Designing a minibinder against a DUF1579 protein

The target is a DUF1579 domain-containing protein from Pseudomonadota, possibly just one domain of it, and the binder has 94 residues. All structures are computed, and every verdict on binding comes from prediction rather than measurement.

Target sequence: MKLLGFLEGRWSGTAPDGSIFYEAYDRPDAFTLRSRRYKDARFAEETDGSVVSLKNGQITSTWGKYVWRATGVSDGFASFEPVNAPSAFAWRRIDADTVEVTQKWTDEKGLVQSYALELRRVR

Starting design: MSVREERERFIEGIRREREKFLERYRGSEDERRARRIAEAVREFLRNAPEDKGPRQLFRDLQTYLVEKGLFGPPSSPESRLARDFLEDVDDLLE

Here is the predicted structure of the unmutated complex.
């Protein structure tokens, strides 16, 4: 879980429709990374949340009913494969203020597709 | 019940959930996003293969929404709306 420390803090990103969204990550304990989504840049009104947990040597991400299992964790990188979600995702630190988030899936033709977006740290 | 009958019941259930979803967000800040999700769902249903059962259709719907940029991590505002809708659809399979 220490290797996920690069995610801690407040972030903004641009959704596919061009709108700005806001996320914050913190660690309530040594086994947990908590993600919270906020309505706006005030980070006052939480609208959503997810949890990354370390249990029995496994790191999982949970968002509502959806679960992912970690497949790779290293300095500034974490990748997750779906248990019951339609896509995989990964975080990669670009620099102290920038994280790339990648989503990957298999299309109807059996071809792997992906896109990425950027989280920018908010002070 | 036959596979075809299960499929048709599931599709009709999705249509009902789509109508509830649109009404839930009518007049709200999220109405435009909800309409985008609902329209994508309508397109998916229009082209749904005749030979797939409810569980495969549900998996395909989820993937379709990912492809449209409407679902998946990191969450956007419409990702949470899509998740809420998909959880209601998942309940139809129980």

The starting design lays its third and fourth helices, and the loop between them, against the target's strands and loops. Binder V66, F71 and P73 rest on a nonpolar surface that includes target W63, Y66, W68, P86 and W105. Salt bridges join binder R36 to target D17, binder R83 to target D48, and binder D90 and D91 to target K65. Each round makes substitutions in the parent sequence, meaning the best design so far.

Say we engineer R36F into the binder: is the prediction a gain, a loss or no real change in binding? A loss. The arginine, on the second helix, forms a salt bridge with target D17. Phenylalanine still lies against D17 but cannot pair with its charge, which probably explains the drop. The parent sequence stays.

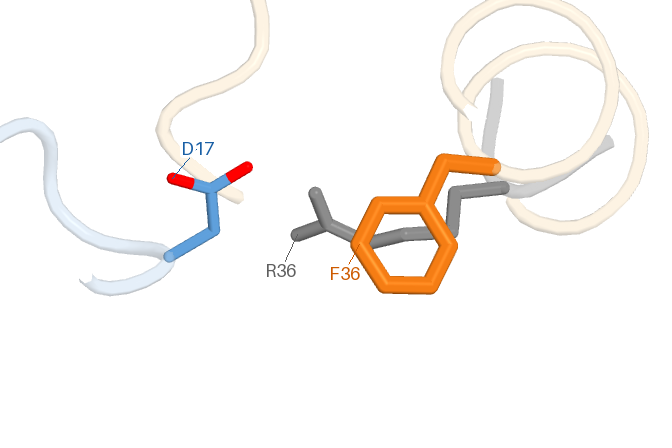
R36F beside target D17, with the old side chain gray, the new one orange and target residues blue. These views use one predicted model apiece and draw its polar contacts as dashes; a bond that most other predictions lack is treated as absent in the text.

Is the Q62M/R80V variant predicted to bind better than the parent sequence, worse or the same? Worse. On the third helix, methionine keeps glutamine's contact with target P86 but trades a hydrogen bond to target Y66 for packing. On the fourth, valine touches target D48 as arginine does, without the complementary charge. Either lost polar group could be responsible, and neither substitution is kept.

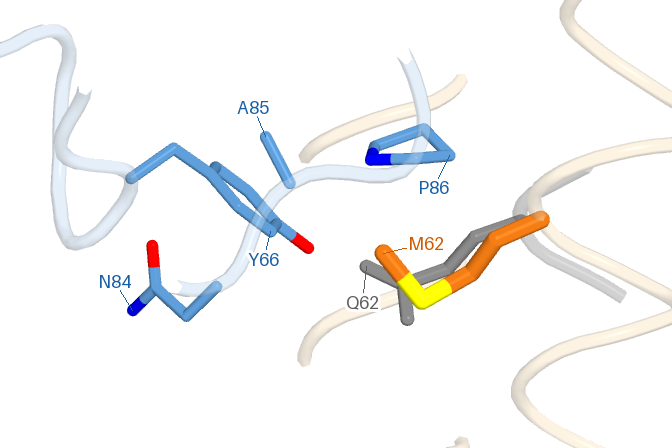
Q62M with target Y66, N84, A85 and P86.

Should G69R/P74Q be considered a downgrade in predicted binding? No, an upgrade. Both positions lie in the binder's loop. Glycine only grazes target P16, whereas arginine lies against P16 and Y115. Proline contacts target V101, whereas glutamine hydrogen-bonds to target Y25 and S50 and rests on W91. Longer side chains seem to reach more of the target, though the credit cannot be divided. Both enter the parent sequence.

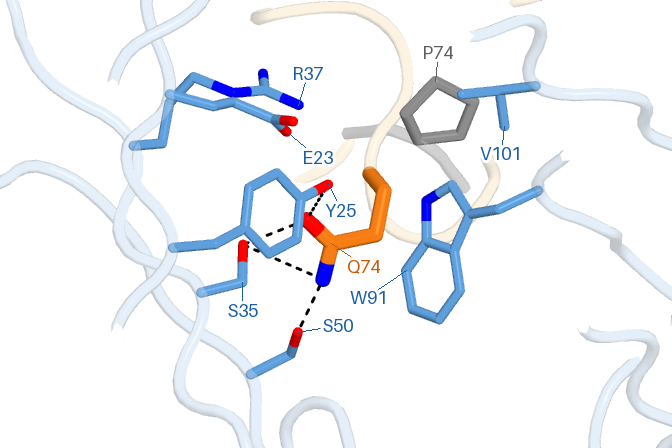
P74Q among target residues including Y25, S50, W91 and V101.

Does E29R/S75A outperform the parent sequence in the model? No, they perform alike. Binder position 29, in a loop, goes from a salt bridge with target K39 to a like charge beside it, while binder R32 gains a bridge to target D17. At loop position 75, serine and alanine both merely brush the target. The bridges may offset each other, and the parent sequence stands.

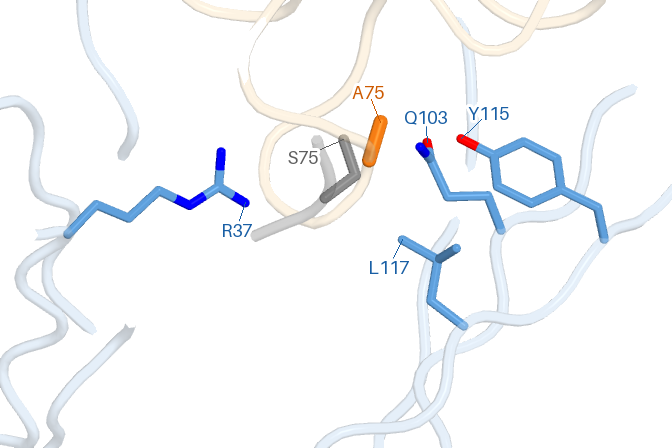
S75A near target R37, Q103, Y115 and L117.

Is R80Y/E87S expected to make this a weaker binder? Not weaker; stronger, in fact. Arginine at binder position 80 touches target D48 and hydrogen-bonds to the backbone of T47. Tyrosine spreads across target R37, D48, G49 and W63, surfaces that suit a flat ring. Further along the fourth helix, glutamate has no lasting contact in this parent sequence, and serine only skims target K65. The ring is the likelier contributor, but the pair is tested together and carried forward together.

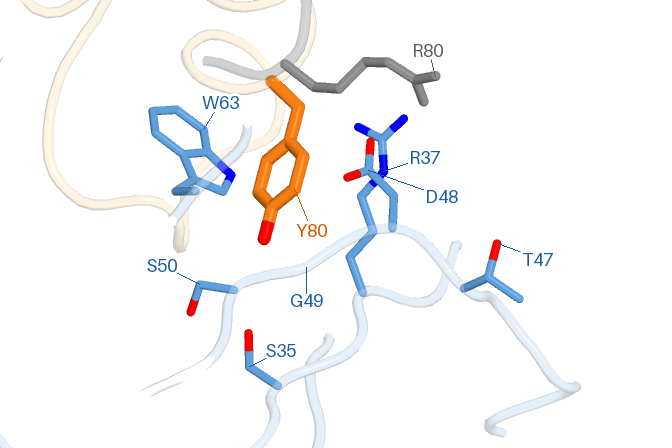
R80Y among target residues including R37, T47, D48, G49 and W63.

Which better describes Q62I/Y80S in the prediction, a stronger binder or a weaker one? A much weaker one. Isoleucine keeps target P86 but loses glutamine's hydrogen bond and packing with target Y66. Serine hydrogen-bonds to target D48 but is too small to cover R37, G49 and W63. Weakening two patches at once plausibly explains the size of the loss, and the pair is dropped.

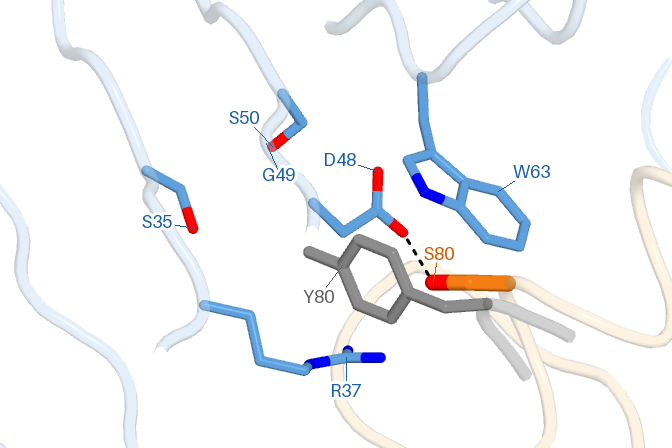
Y80S with target residues including R37, D48, G49 and W63.

Suppose we introduce Y80E/S87Q: does computed binding rise, fall or hold? It falls. Glutamate hydrogen-bonds to target T47, but it gives up the ring's contacts with R37 and W63 and brings a negative charge close to D48. Glutamine at binder position 87 finds no stable partner, where serine has little to lose. Position 80 looks the likelier cause, and the parent sequence is retained.

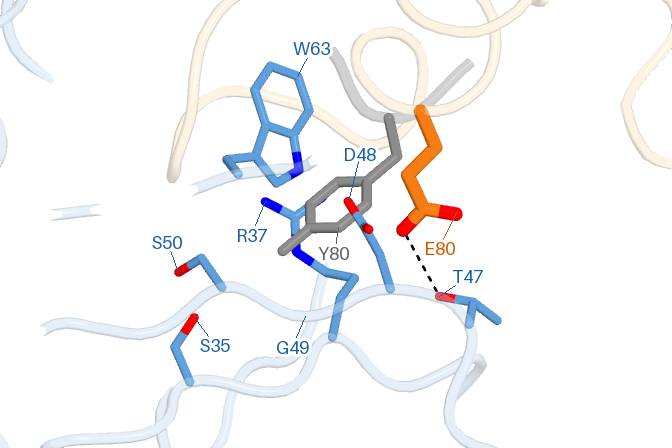
Y80E with target residues including R37, T47, D48 and W63.

Is S76T better, worse or the same for predicted binding? Better. This loop serine sits just at the edge of target P16 and F21. Threonine adds a methyl group and settles against A15, P16 and F21, apparently filling a small nonpolar gap. Binder Q74 also gains contact with target V101 and Q103, including a hydrogen bond to the V101 backbone. This lone substitution joins the parent sequence.

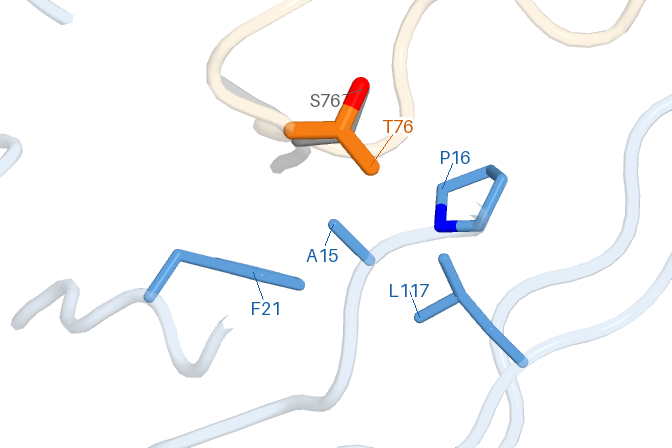
S76T beside target A15, P16, F21 and L117.

Does the model make E78A/D91E a downgrade? No, essentially a lateral move. Both sit on the fourth helix. Alanine removes a hydrogen bond to the backbone of target D17, but also a like charge near that residue, and these effects may cancel. At binder position 91, glutamate only brushes target K65, with which aspartate forms a salt bridge. Neither is adopted.

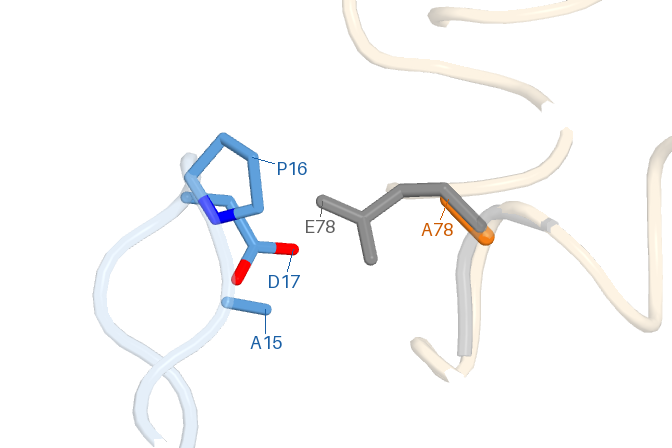
E78A near target A15, P16 and D17.

Is F71M/E78R predicted to outperform the parent sequence? No, it underperforms. In the loop, methionine keeps phenylalanine's contacts with target W63, Y66 and P86, but the backbone hydrogen bond to target Q103 disappears. Arginine might seem a natural partner for target D17, yet it makes no persistent contact and forfeits glutamate's hydrogen bond. A flexible chain may fill the site at 71 less well than a ring. Both are set aside.

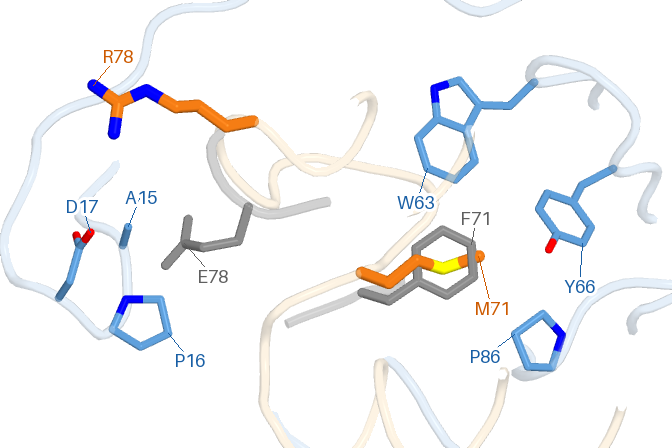
F71M/E78R with target A15, P16, D17, W63, Y66 and P86.

Would E29W/E78Y weaken binding in the model? Yes, it gives a weaker binder. Tryptophan finds no regular partner, where glutamate is only marginally near target K39. Tyrosine replaces the like charge beside target D17 with packing and still makes a hydrogen bond, so the local contacts do not explain the loss. Binder Q74 does lose its hydrogen bonds to the backbone of target V101 and Y115, which may matter. The parent sequence is unchanged.

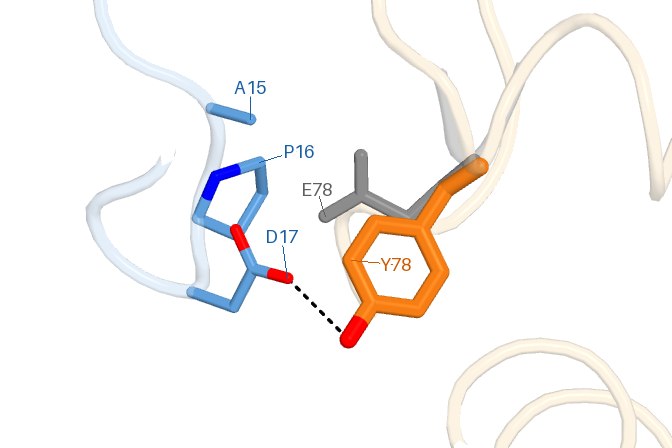
E78Y beside target A15, P16 and D17.

Is S79Q/Y80F expected to be stronger or weaker than the parent sequence? Neither; it binds equivalently in the model. On the fourth helix, glutamine touches target W63 more lightly than serine does. Phenylalanine loses tyrosine's hydrogen bond to W63 but still covers target R37, D48 and W63, and adds G49. This suggests that the ring matters more than its hydroxyl. The parent sequence keeps its place.

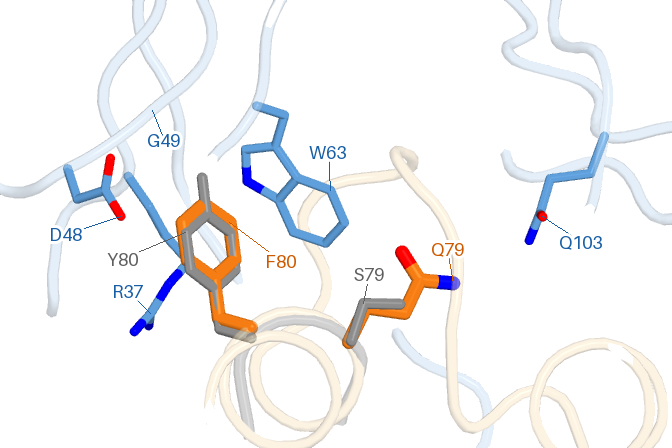
S79Q/Y80F with target R37, D48, G49, W63 and Q103.

Say we build in S75R/S79D: is a gain, a loss or no real change predicted? No real change. Serine at binder position 75 touches target F21 and hydrogen-bonds to E23. Arginine forms a salt bridge with E23, hydrogen-bonds to Y25 and S50, and reaches W63. Aspartate at 79 rests on target W63 as serine does. Binder R69 and T76 both lose target P16, perhaps offsetting the new contacts, and the pair is not taken up.

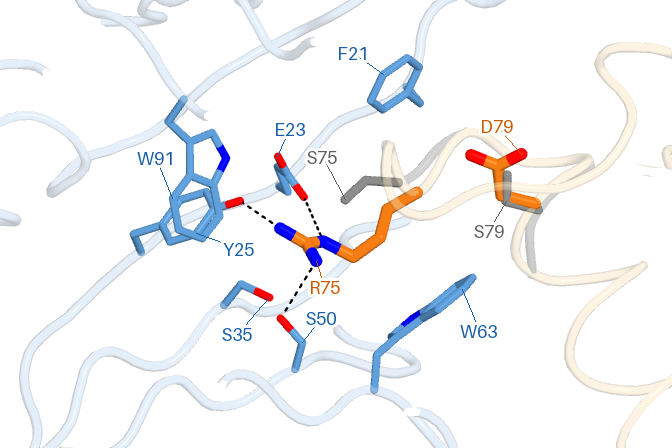
S75R/S79D among target residues including F21, E23, Y25, S50 and W63.

How does R69F/Q74P compare in predicted binding: better, worse or the same? Far worse. Phenylalanine fails to hold arginine's contacts with target P16 and Y115. Glutamine at binder position 74 hydrogen-bonds to target Q103 and the backbone of V101 and Y115, whereas proline, with no polar side chain, just rests on F21 and V101. Binder Q62 also loses target Y66. The loop seems to give up much of its grip, and R69 and Q74 stay.

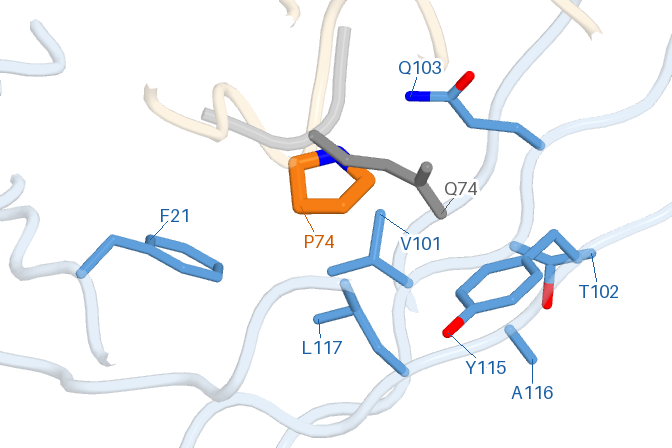
Q74P with target residues including F21, V101, Q103, Y115 and L117.

Should R33N/R83W count as a downgrade in the prediction? Yes, a downgrade. On the second helix, arginine bridges to target D17 and hydrogen-bonds to S19, while asparagine keeps only an uncharged interaction with D17. On the fourth, tryptophan preserves packing against target W63 and Y66 and adds G64, but loses the salt bridge to D48. The missing charge pairs are a plausible cause, and both arginines remain.

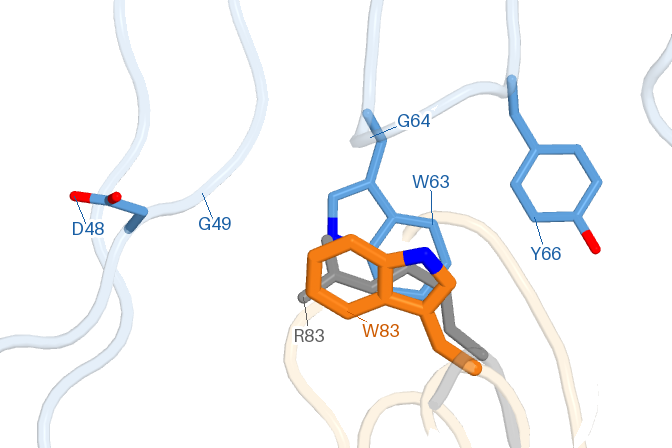
R83W with target D48, G49, W63, G64 and Y66.

Does Y80I come out ahead of the parent sequence in the model? No, it falls behind. Isoleucine still touches target R37 and D48 but loses tyrosine's packing and hydrogen bond with W63, and binder Q74 lets go of target Q103. Made alone, this substitution suggests that a nonpolar side chain is not enough here without the reach of a ring. Tyrosine stays.

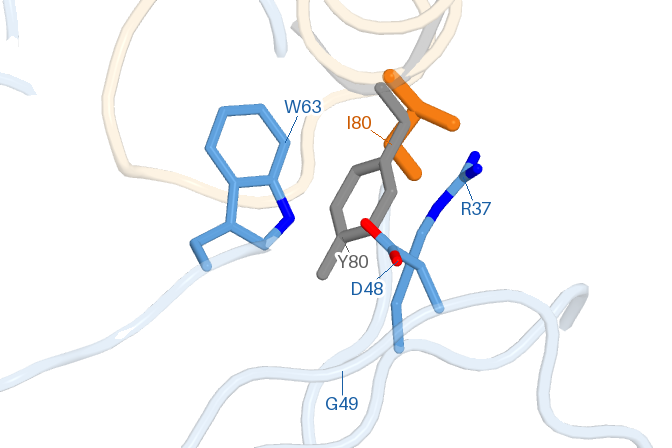
Y80I beside target R37, D48, G49 and W63.

Might L86I make this a weaker binder in the prediction? Not weaker, just equivalent. At this fourth-helix position, leucine and isoleucine both only graze target Y66. Binder R83 loses its contact with Y66 at no evident cost. A swap between similar side chains at the rim seems to matter little, and it is not carried forward.

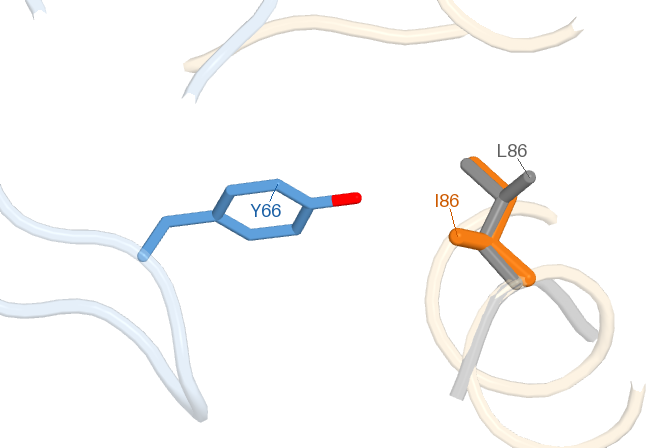
L86I near target Y66.

Which is S75V/Y80E predicted to be, a stronger binder or a weaker one? A weaker one. Valine leaves serine's place on target F21 for R37, D48 and W63, with backbone hydrogen bonds to E23 and R37. Glutamate forms a salt bridge with target R37, but again sits close to the like charge of D48 and loses W63. The new contacts apparently cannot make up for the ring, and the pair is discarded.

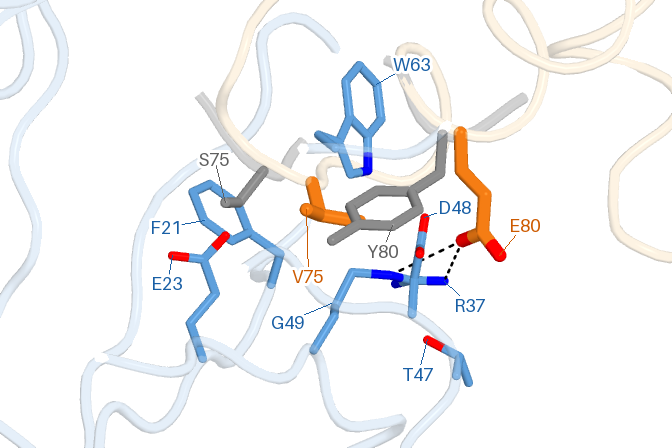
S75V/Y80E among target residues including F21, E23, R37, D48 and W63.

The best design overall is the parent sequence established in the S76T round, carrying G69R/P74Q/S76T/R80Y/E87S. It is predicted to bind far better than the starting design, and its interface is modelled with confidence.

Final design: MSVREERERFIEGIRREREKFLERYRGSEDERRARRIAEAVREFLRNAPEDKGPRQLFRDLQTYLVEKRLFGPQSTPESYLARDFLSDVDDLLE

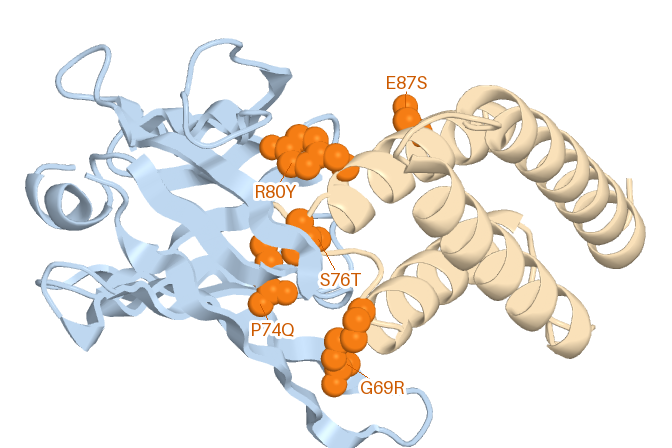
The whole final complex, with the target pale blue, the binder pale orange and side chains that differ from the start as orange spheres.

What does this target want from a binder? The predictions favor a closely fitted loop followed by an aromatic anchor. In the loop, they favor arginine at binder position 69 against target P16 and Y115, together with glutamine at 74 to hydrogen-bond to the strands around target V101, Q103 and Y115. Threonine suits 76, beside target A15, P16 and F21. Position 80 does best with tyrosine, or apparently phenylalanine, lying across target R37, D48 and W63.

Around these, the predictions favor keeping binder F71 on target W63, Y66 and P86, binder Q62 as a hydrogen-bond partner for target Y66, and arginines at 33 and 83 facing target D17 and D48, although each is tested only alongside another substitution. Binder positions 75, 79, 86 and 91 tolerate some change without predicted gain. The models argue against small, branched or acidic side chains at 80, phenylalanine at 36, bulky replacements at 78 in the pairs tried, and the combination of phenylalanine at 69 with proline at 74.